Designing a minibinder for a cyanobacterial Fur family regulator

A methionine on one of the target's helices, with binder side chains gathered around it, is the landmark of this site. The target is a Fur family transcriptional regulator from Cyanophyceae, and the binder is a helical protein of 72 residues. Structures and outcomes alike are computed, with no binding measurement behind them.

Target sequence: MELTQGEHLSAEDLHALLEADGERISLSTVYRTLHLMVYMGLLRELELAEGHKHYELNRPLRDHHHIVCVYCNQTLEFAENSVSQIGERTAKSAGYHVLDCQLTLYGICANCTSQH

Starting binder: MSKKEKRAELIKKGQKELFKAYIAVIKEKGEVVELNEEEQKLYDRYYKIMDKFSDEDKISILAGLIVMIAAQ

Structure prediction before any mutation:
């Protein structure tokens, strides 16, 4: 199992990138677009500390899970097929076809632990 | 074929190519030329959902997907 830094954007980040490309788009339009993309399953919404939401490309064909530090918002990613495999067994016994699985762990990173 | 119908066909073509780019990014490959069976089923699901949205919402979704792909 490998841990990597997560790459995810806020609504404000997306808004800034679109405006830098010469587009004049309201922030409310950006929020609507993000919510539609999450509804479609193209994006995954991550809740960080202070209630901020960040977004990344969804990975419905692969396990992709997160660990979030509640103090500094450091986000690590890991792939672990056993998470979805456990859920799939239960879902199949109930007659469900699994389309997506997300696990997010909230904790305190080593740096923040040393400071508290 | 009307201008609106031609634009709708271009959106359909563009969303398939953009979906291939999305798949390439999440699989960490440089390019996906053809979707396999599982990927095609996923595309068909997303395409069916897209049909519920206005053309303006479709364009916004595609623009957002381009930016999210480029940010990877």
């Amino acid at each position: 199992m490998e841990l990597t830094q997560g790459e995810h954007l806020s609504a404000e980040d997306l808004h800034a990138l679109l405006e830098a490309d010469g587009e004049r788009i309201s922030l409310s339009t950006v929020y609507r677009t993000l919510h539609l993309m999450v509804y479609m399953g193209l994006l995954r919404e991550l809740e960080l500390a202070e209630g901020h939401k960040h977004y990344e490309l969804n990975r419905p064909l692969r396990d992709h899970h997160h660990i979030v530090c509640v103090y500094c918002n450091q986000t690590l990613e890991f792939a672990e097929n056993s998470v979805s495999q456990i859920g799939e067994r239960t879902a199949k016994s109930a007659g469900y076809h699994v389309l997506d699985c997300q696990l997010t762990l909230y904790g305190i990173c080593a740096n923040c632990t040393s400071q508290h | 074929m009307s201008k609106k119908e031609k634009r709708a066909e271009l959106i359909k073509k563009g969303q398939k190519e953009l979906f291939k780019a999305y798949i390439a990014v999440i699989k960490e490959k440089g390019e996906v030329v053809e979707l396999n069976e599982e990927e095609q089923k996923l595309y068909d699901r997303y395409y069916k959902i897209m049909d519920k949205f206005s053309d303006e919402d479709k364009i916004s979704i595609l623009a957002g997907l381009i930016v999210m792909i480029a940010a990877q």

That methionine is the target's Met40. Each mutant carries substitutions in the binder and is compared with the incumbent, the best design so far.

What does Ile26Tyr/Ala63Phe do to the starting design? It is predicted to bind worse. At the end of the binder's first helix, Tyr26 trades isoleucine's contact with target Leu57 for backbone hydrogen bonds to target Leu61 and Arg62. Phe63 reaches target Leu18, while binder Leu65 loses target Leu42. The new bonds may not repay the lost packing.

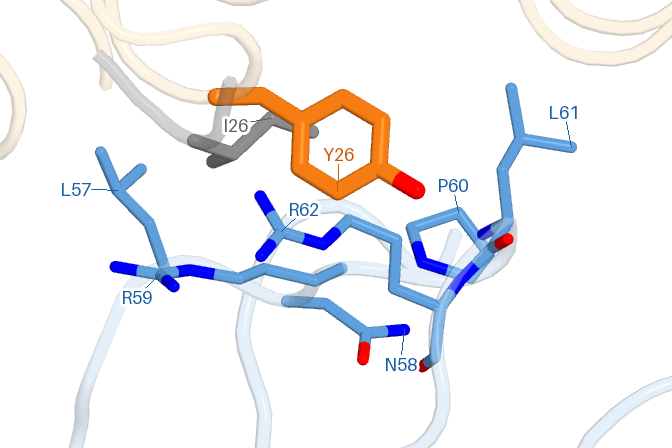
Ile26Tyr near target Leu57, Arg59, Leu61 and Arg62, with the old side chain gray, the new one orange and the target blue. The close-ups each come from a single predicted structure, whose polar contacts are dashed; the description keeps to bonds found in a majority of the models.

How does Glu39Asn/Met68Arg fare? Predicted binding is far worse, and no reliable pose emerges. Glu39 only grazes the target, but Met68, on the third helix, nestles among target Leu9, Leu43, Tyr55, Glu56 and Leu57. Putting a charge in that largely nonpolar hollow is the likelier problem.

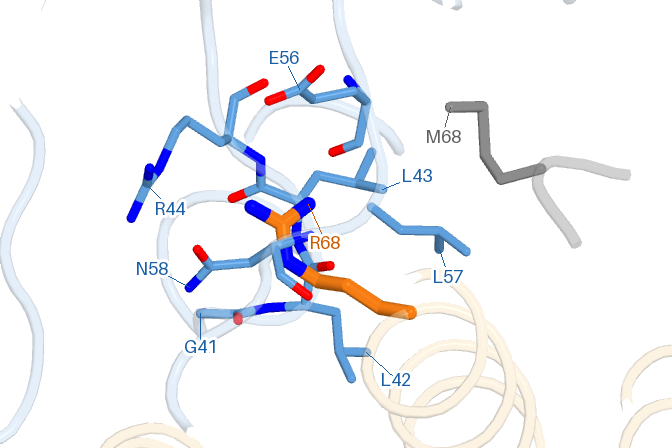
Met68Arg overlaid on the incumbent's pose, near target Leu43, Glu56 and Leu57.

What about Glu38Lys/Tyr46Arg? The pair is predicted to destabilize the complex severely, leaving its geometry uncertain. In the incumbent's second helix, Glu38 touches target Leu61, while Tyr46 covers target Met40 and Leu42 and hydrogen bonds to the backbone of Gly41. Arginine probably cannot replace that combination of ring and hydroxyl.

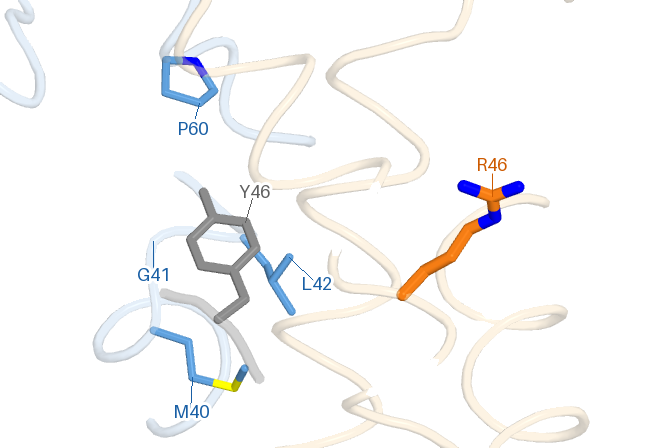
Tyr46Arg overlaid on the incumbent's pose, beside target Met40, Gly41 and Leu42.

Where does Met50Leu/Ala71Arg lead? To far worse predicted binding, without a dependable model. Met50 rests against target Met40, and Ala71 brushes target Glu7 and Leu9. Leucine may fit poorly, or arginine may crowd its neighbors; the contacts cannot say which.

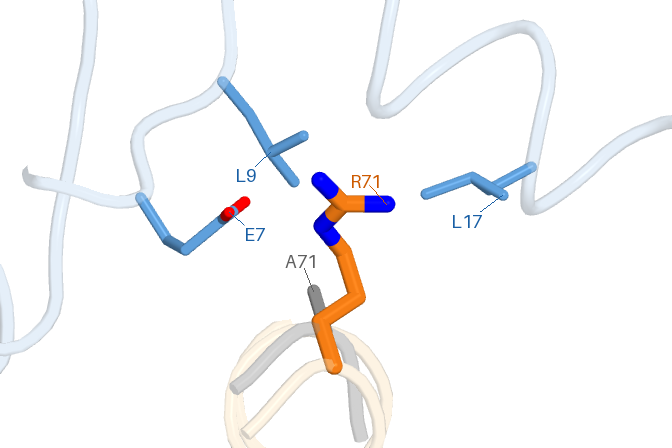
Ala71Arg near target Glu7, Leu9 and Leu17.

And Glu38Ser/Leu65Ile? This mutant is also predicted to bind far worse and cannot be placed with confidence. Serine shortens the side chain that meets target Leu61. Leu65 lies against target Met37 and Leu42, where isoleucine, branching closer to the backbone, may be the wrong shape.

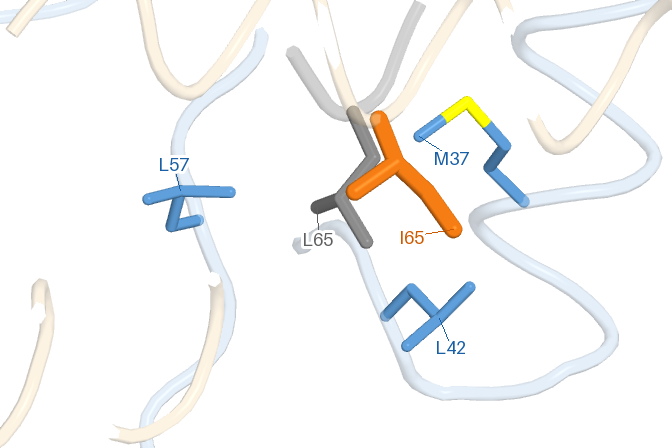
Leu65Ile beside target Met37, Leu42 and Leu57.

What follows from Glu38Arg/Gly64Ser? The complex is predicted to be destabilized. Arg38 barely keeps glutamate's contact with target Leu61. Glycine only skims target Met37, and serine adds faint contacts with target Leu14, Leu18 and Thr33, so its hydroxyl may be poorly satisfied. Backbone hydrogen bonds appear elsewhere, but binder Phe53 loses target Tyr39 and Met40.

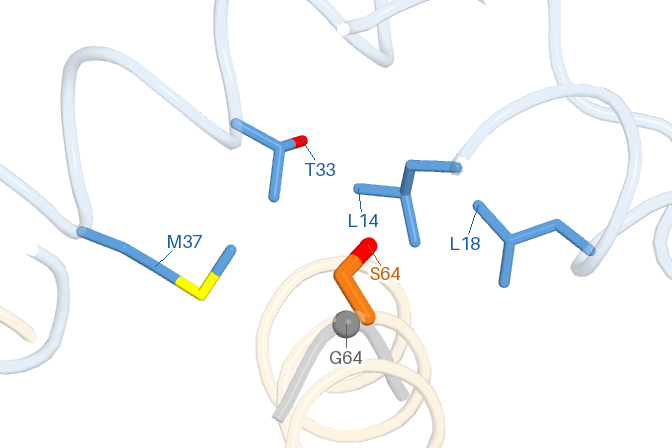
Gly64Ser among target Leu14, Leu18, Thr33 and Met37.

How does Arg45Val/Gln72Asp compare? It is predicted to bind much worse, with no trustworthy pose. Arg45 lightly touches target Leu99, and the terminal Gln72 leans on target Leu57. Valine has less reach and aspartate brings charge beside a leucine, though these modest contacts hardly explain so large a drop.

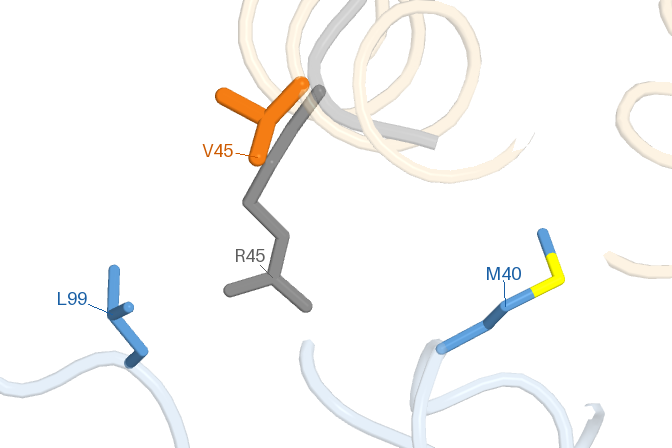
Arg45Val overlaid on the incumbent's pose, near target Met40 and Leu99.

What happens with Lys52Ile/Asp57Tyr? Strong destabilization is predicted, and the binder finds no settled position. Lys52 has no steady partner, whereas Asp57 forms a salt bridge with target Arg32 and touches target Leu36. Tyrosine cannot supply that charge, which is the plausible cost.

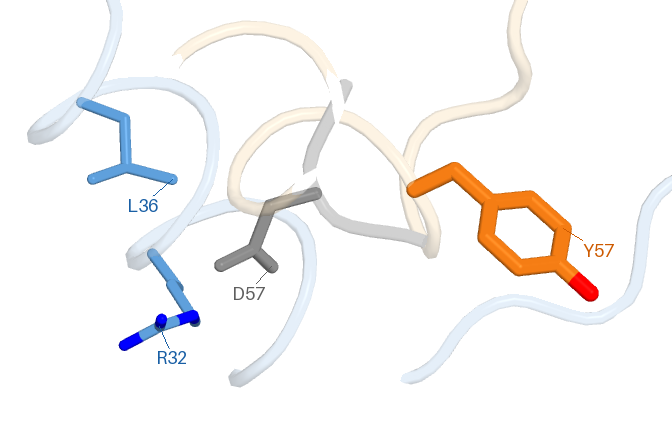
Asp57Tyr overlaid on the incumbent's pose, beside target Arg32 and Leu36.

What does Met50Phe/Ala63Phe bring? It is predicted to bind better and becomes the incumbent. Phe50 keeps the contact with target Met40, and aromatic rings often pair well with methionine sulfur. Phe63 reaches target Leu18 and Glu23, where alanine had no lasting contact. Since Ala63Phe also appeared in a losing mutant, it is no guarantee of a gain.

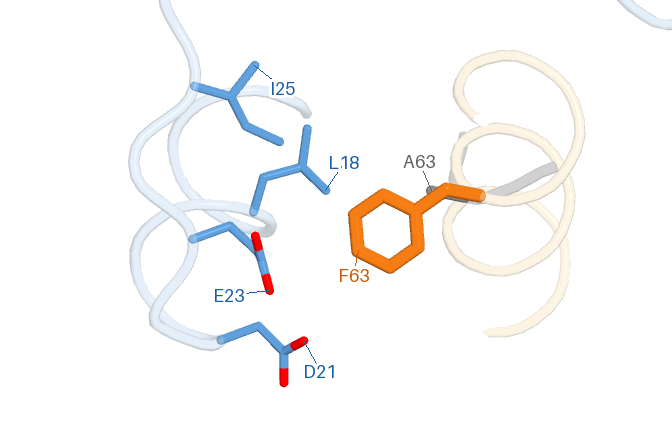
Ala63Phe near target Leu18, Asp21, Glu23 and Ile25.

What is the effect of Tyr22Val/Asp57Leu? Predicted binding falls sharply, and the pose becomes unreliable. Tyr22 spans target Leu42 and Leu57 and hydrogen bonds to the backbone of Asn58; valine has neither the length nor the hydroxyl. The salt bridge to target Arg32 is also removed again, so either loss could be responsible.

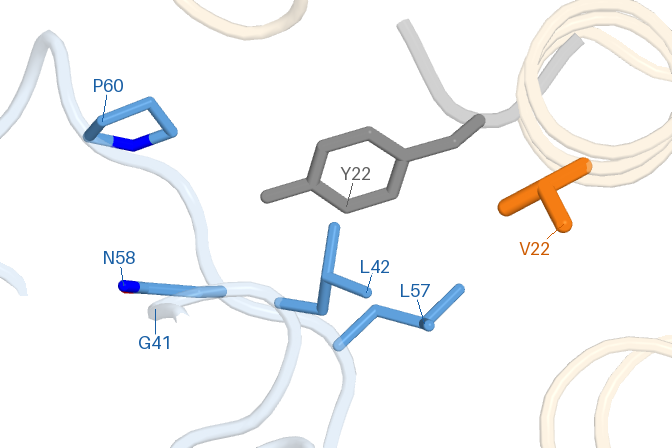
Tyr22Val near target Leu42, Leu57 and Asn58.

How about Lys27Asn/Ser60Asp? Predicted binding is essentially unchanged, and the incumbent stays. Asn27 grazes target Leu61 and Arg62, where lysine had no steady contact, and Asp60 meets target Thr33 as serine did. A new salt bridge from binder Glu28 to target Arg59 brings no evident net benefit.

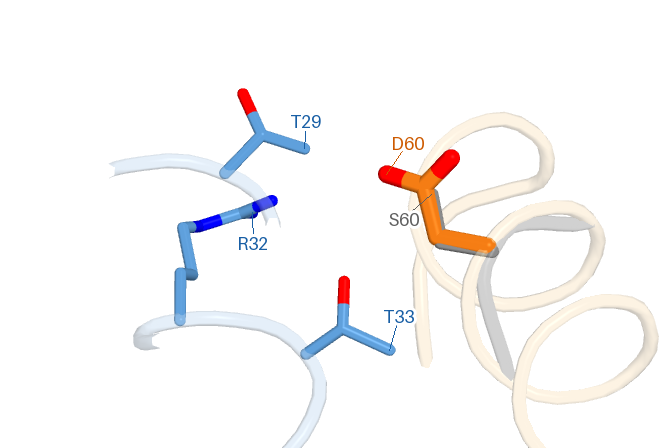
Ser60Asp beside target Thr29, Arg32 and Thr33.

And Lys27Asn/Ile49Lys? The prediction again holds level, so neither is kept. Asn27 remains peripheral. Isoleucine rested on target Tyr39; Lys49 hydrogen bonds to that residue's backbone and lies against target Met40. Binder Ser60 and Ile61 lose target Thr33 and Met37, respectively, perhaps offsetting the gain.

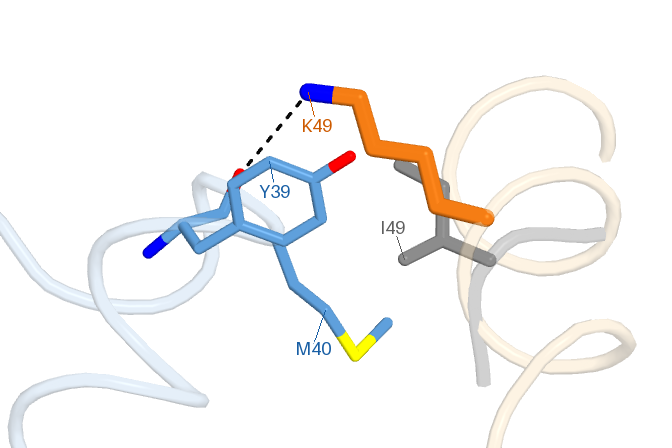
Ile49Lys beside target Tyr39 and Met40.

What comes of Gln15Phe/Lys27Asn? The pair is predicted to stabilize the complex, and both substitutions are carried forward. Gln15 made no steady contact, but Phe15 reaches from the first helix onto target Met40. Asn27 still only brushes the target and has appeared in neutral mutants, so the added ring is the likelier contributor.

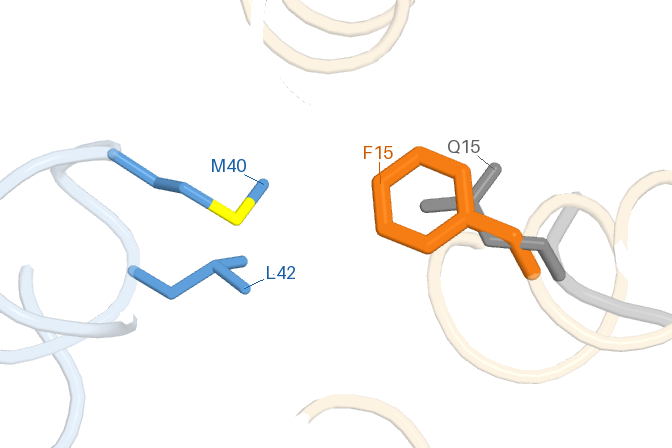
Gln15Phe beside target Met40 and Leu42.

How does Glu28Asp/Arg45Lys turn out? It is predicted to bind worse. Each substitution keeps its charge but shortens the side chain. Asp28 loses a light touch on target Arg59, and Lys45 gives up arginine's packing against target Leu99. Reach seems to matter here, consistent with the earlier valine at position 45.

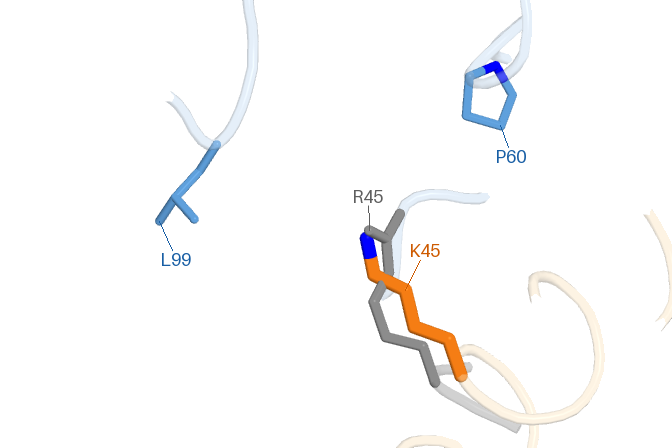
Arg45Lys near target Pro60 and Leu99.

What about Ile26Val/Phe63Ala? No real change in binding is predicted, and the incumbent stands. Val26 retains target Leu57 and Arg59, although binder Val25 slips off that leucine. Ala63 gives up target Leu18, Glu23 and Ile25. The ring at 63 thus looks dispensable, hinting that Phe50 mattered more in their shared gain.

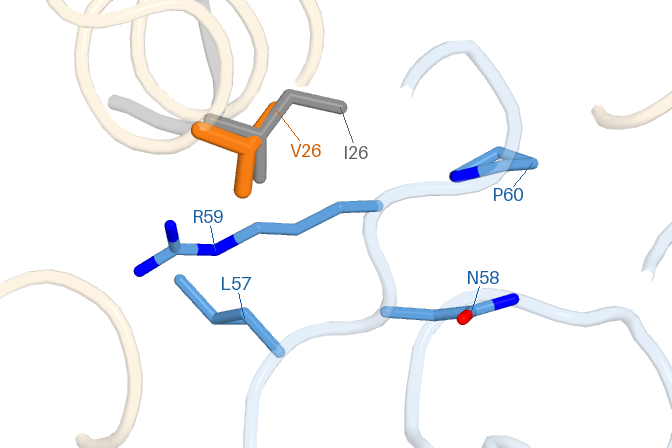
Ile26Val near target Leu57, Asn58 and Arg59.

What does Ile49Lys/Gly64Met do? It is predicted to bind better and replaces the incumbent. Lys49 keeps isoleucine's contacts with target Tyr39 and Met40 and adds the backbone hydrogen bond to Tyr39. Where glycine scarcely touched the target, Met64 fills a pocket lined by Leu14, Leu18, Val30, Thr33, Leu34 and Met37. Lys49 appeared in a neutral mutant before, so this flexible, nonpolar filling, which serine could not offer, probably supplies much of the gain.

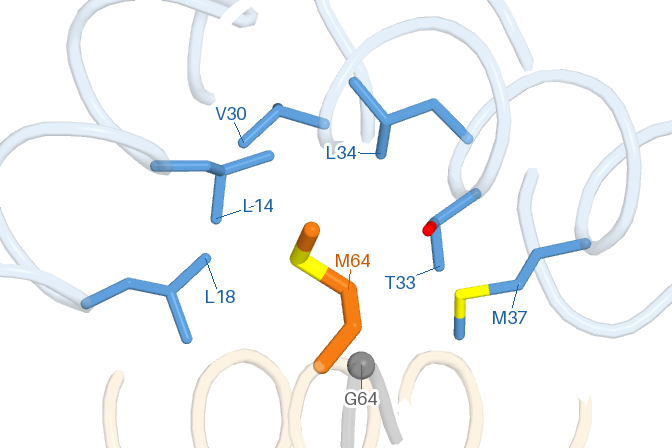
Gly64Met among target Leu14, Leu18, Val30, Thr33, Leu34 and Met37.

That mutant is the best overall. It carries Gln15Phe/Lys27Asn/Ile49Lys/Met50Phe/Ala63Phe/Gly64Met and is predicted to bind far better than the start, with a confidently modelled interface.

Final binder: MSKKEKRAELIKKGFKELFKAYIAVINEKGEVVELNEEEQKLYDRYYKKFDKFSDEDKISILFMLIVMIAAQ

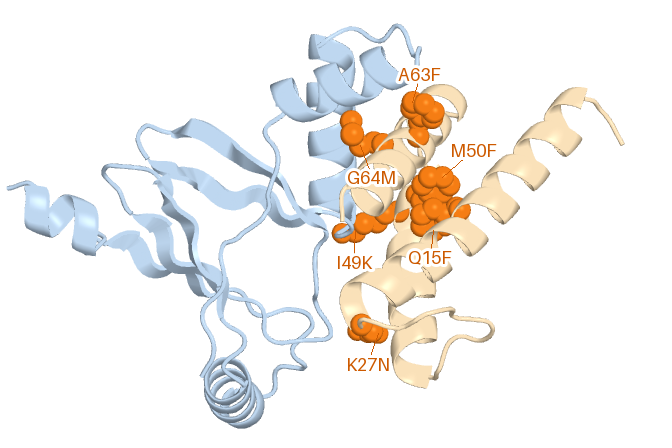
The final complex, with the target pale blue, the binder pale orange and the side chains that differ from the start as orange spheres.

So what does this target want? Because substitutions came in pairs, individual preferences remain inferences. The predictions favor aromatic rings at binder positions 15 and 50 around target Met40, and a long nonpolar side chain at 64 in the pocket by target Leu14 and Met37. They favor keeping Leu65 and Met68 on the neighboring hydrophobic surface, Tyr22 and Tyr46 for packing and backbone hydrogen bonds, Asp57 opposite target Arg32, and Arg45 within reach of target Leu99. Binder positions 27, 49, 60 and 63 appear more forgiving, and 26 accepts isoleucine or valine. The predictions argue against putting charge at 68, giving up either tyrosine or the Asp57 salt bridge, replacing Glu38, and assuming that a similar side chain will fit the same space.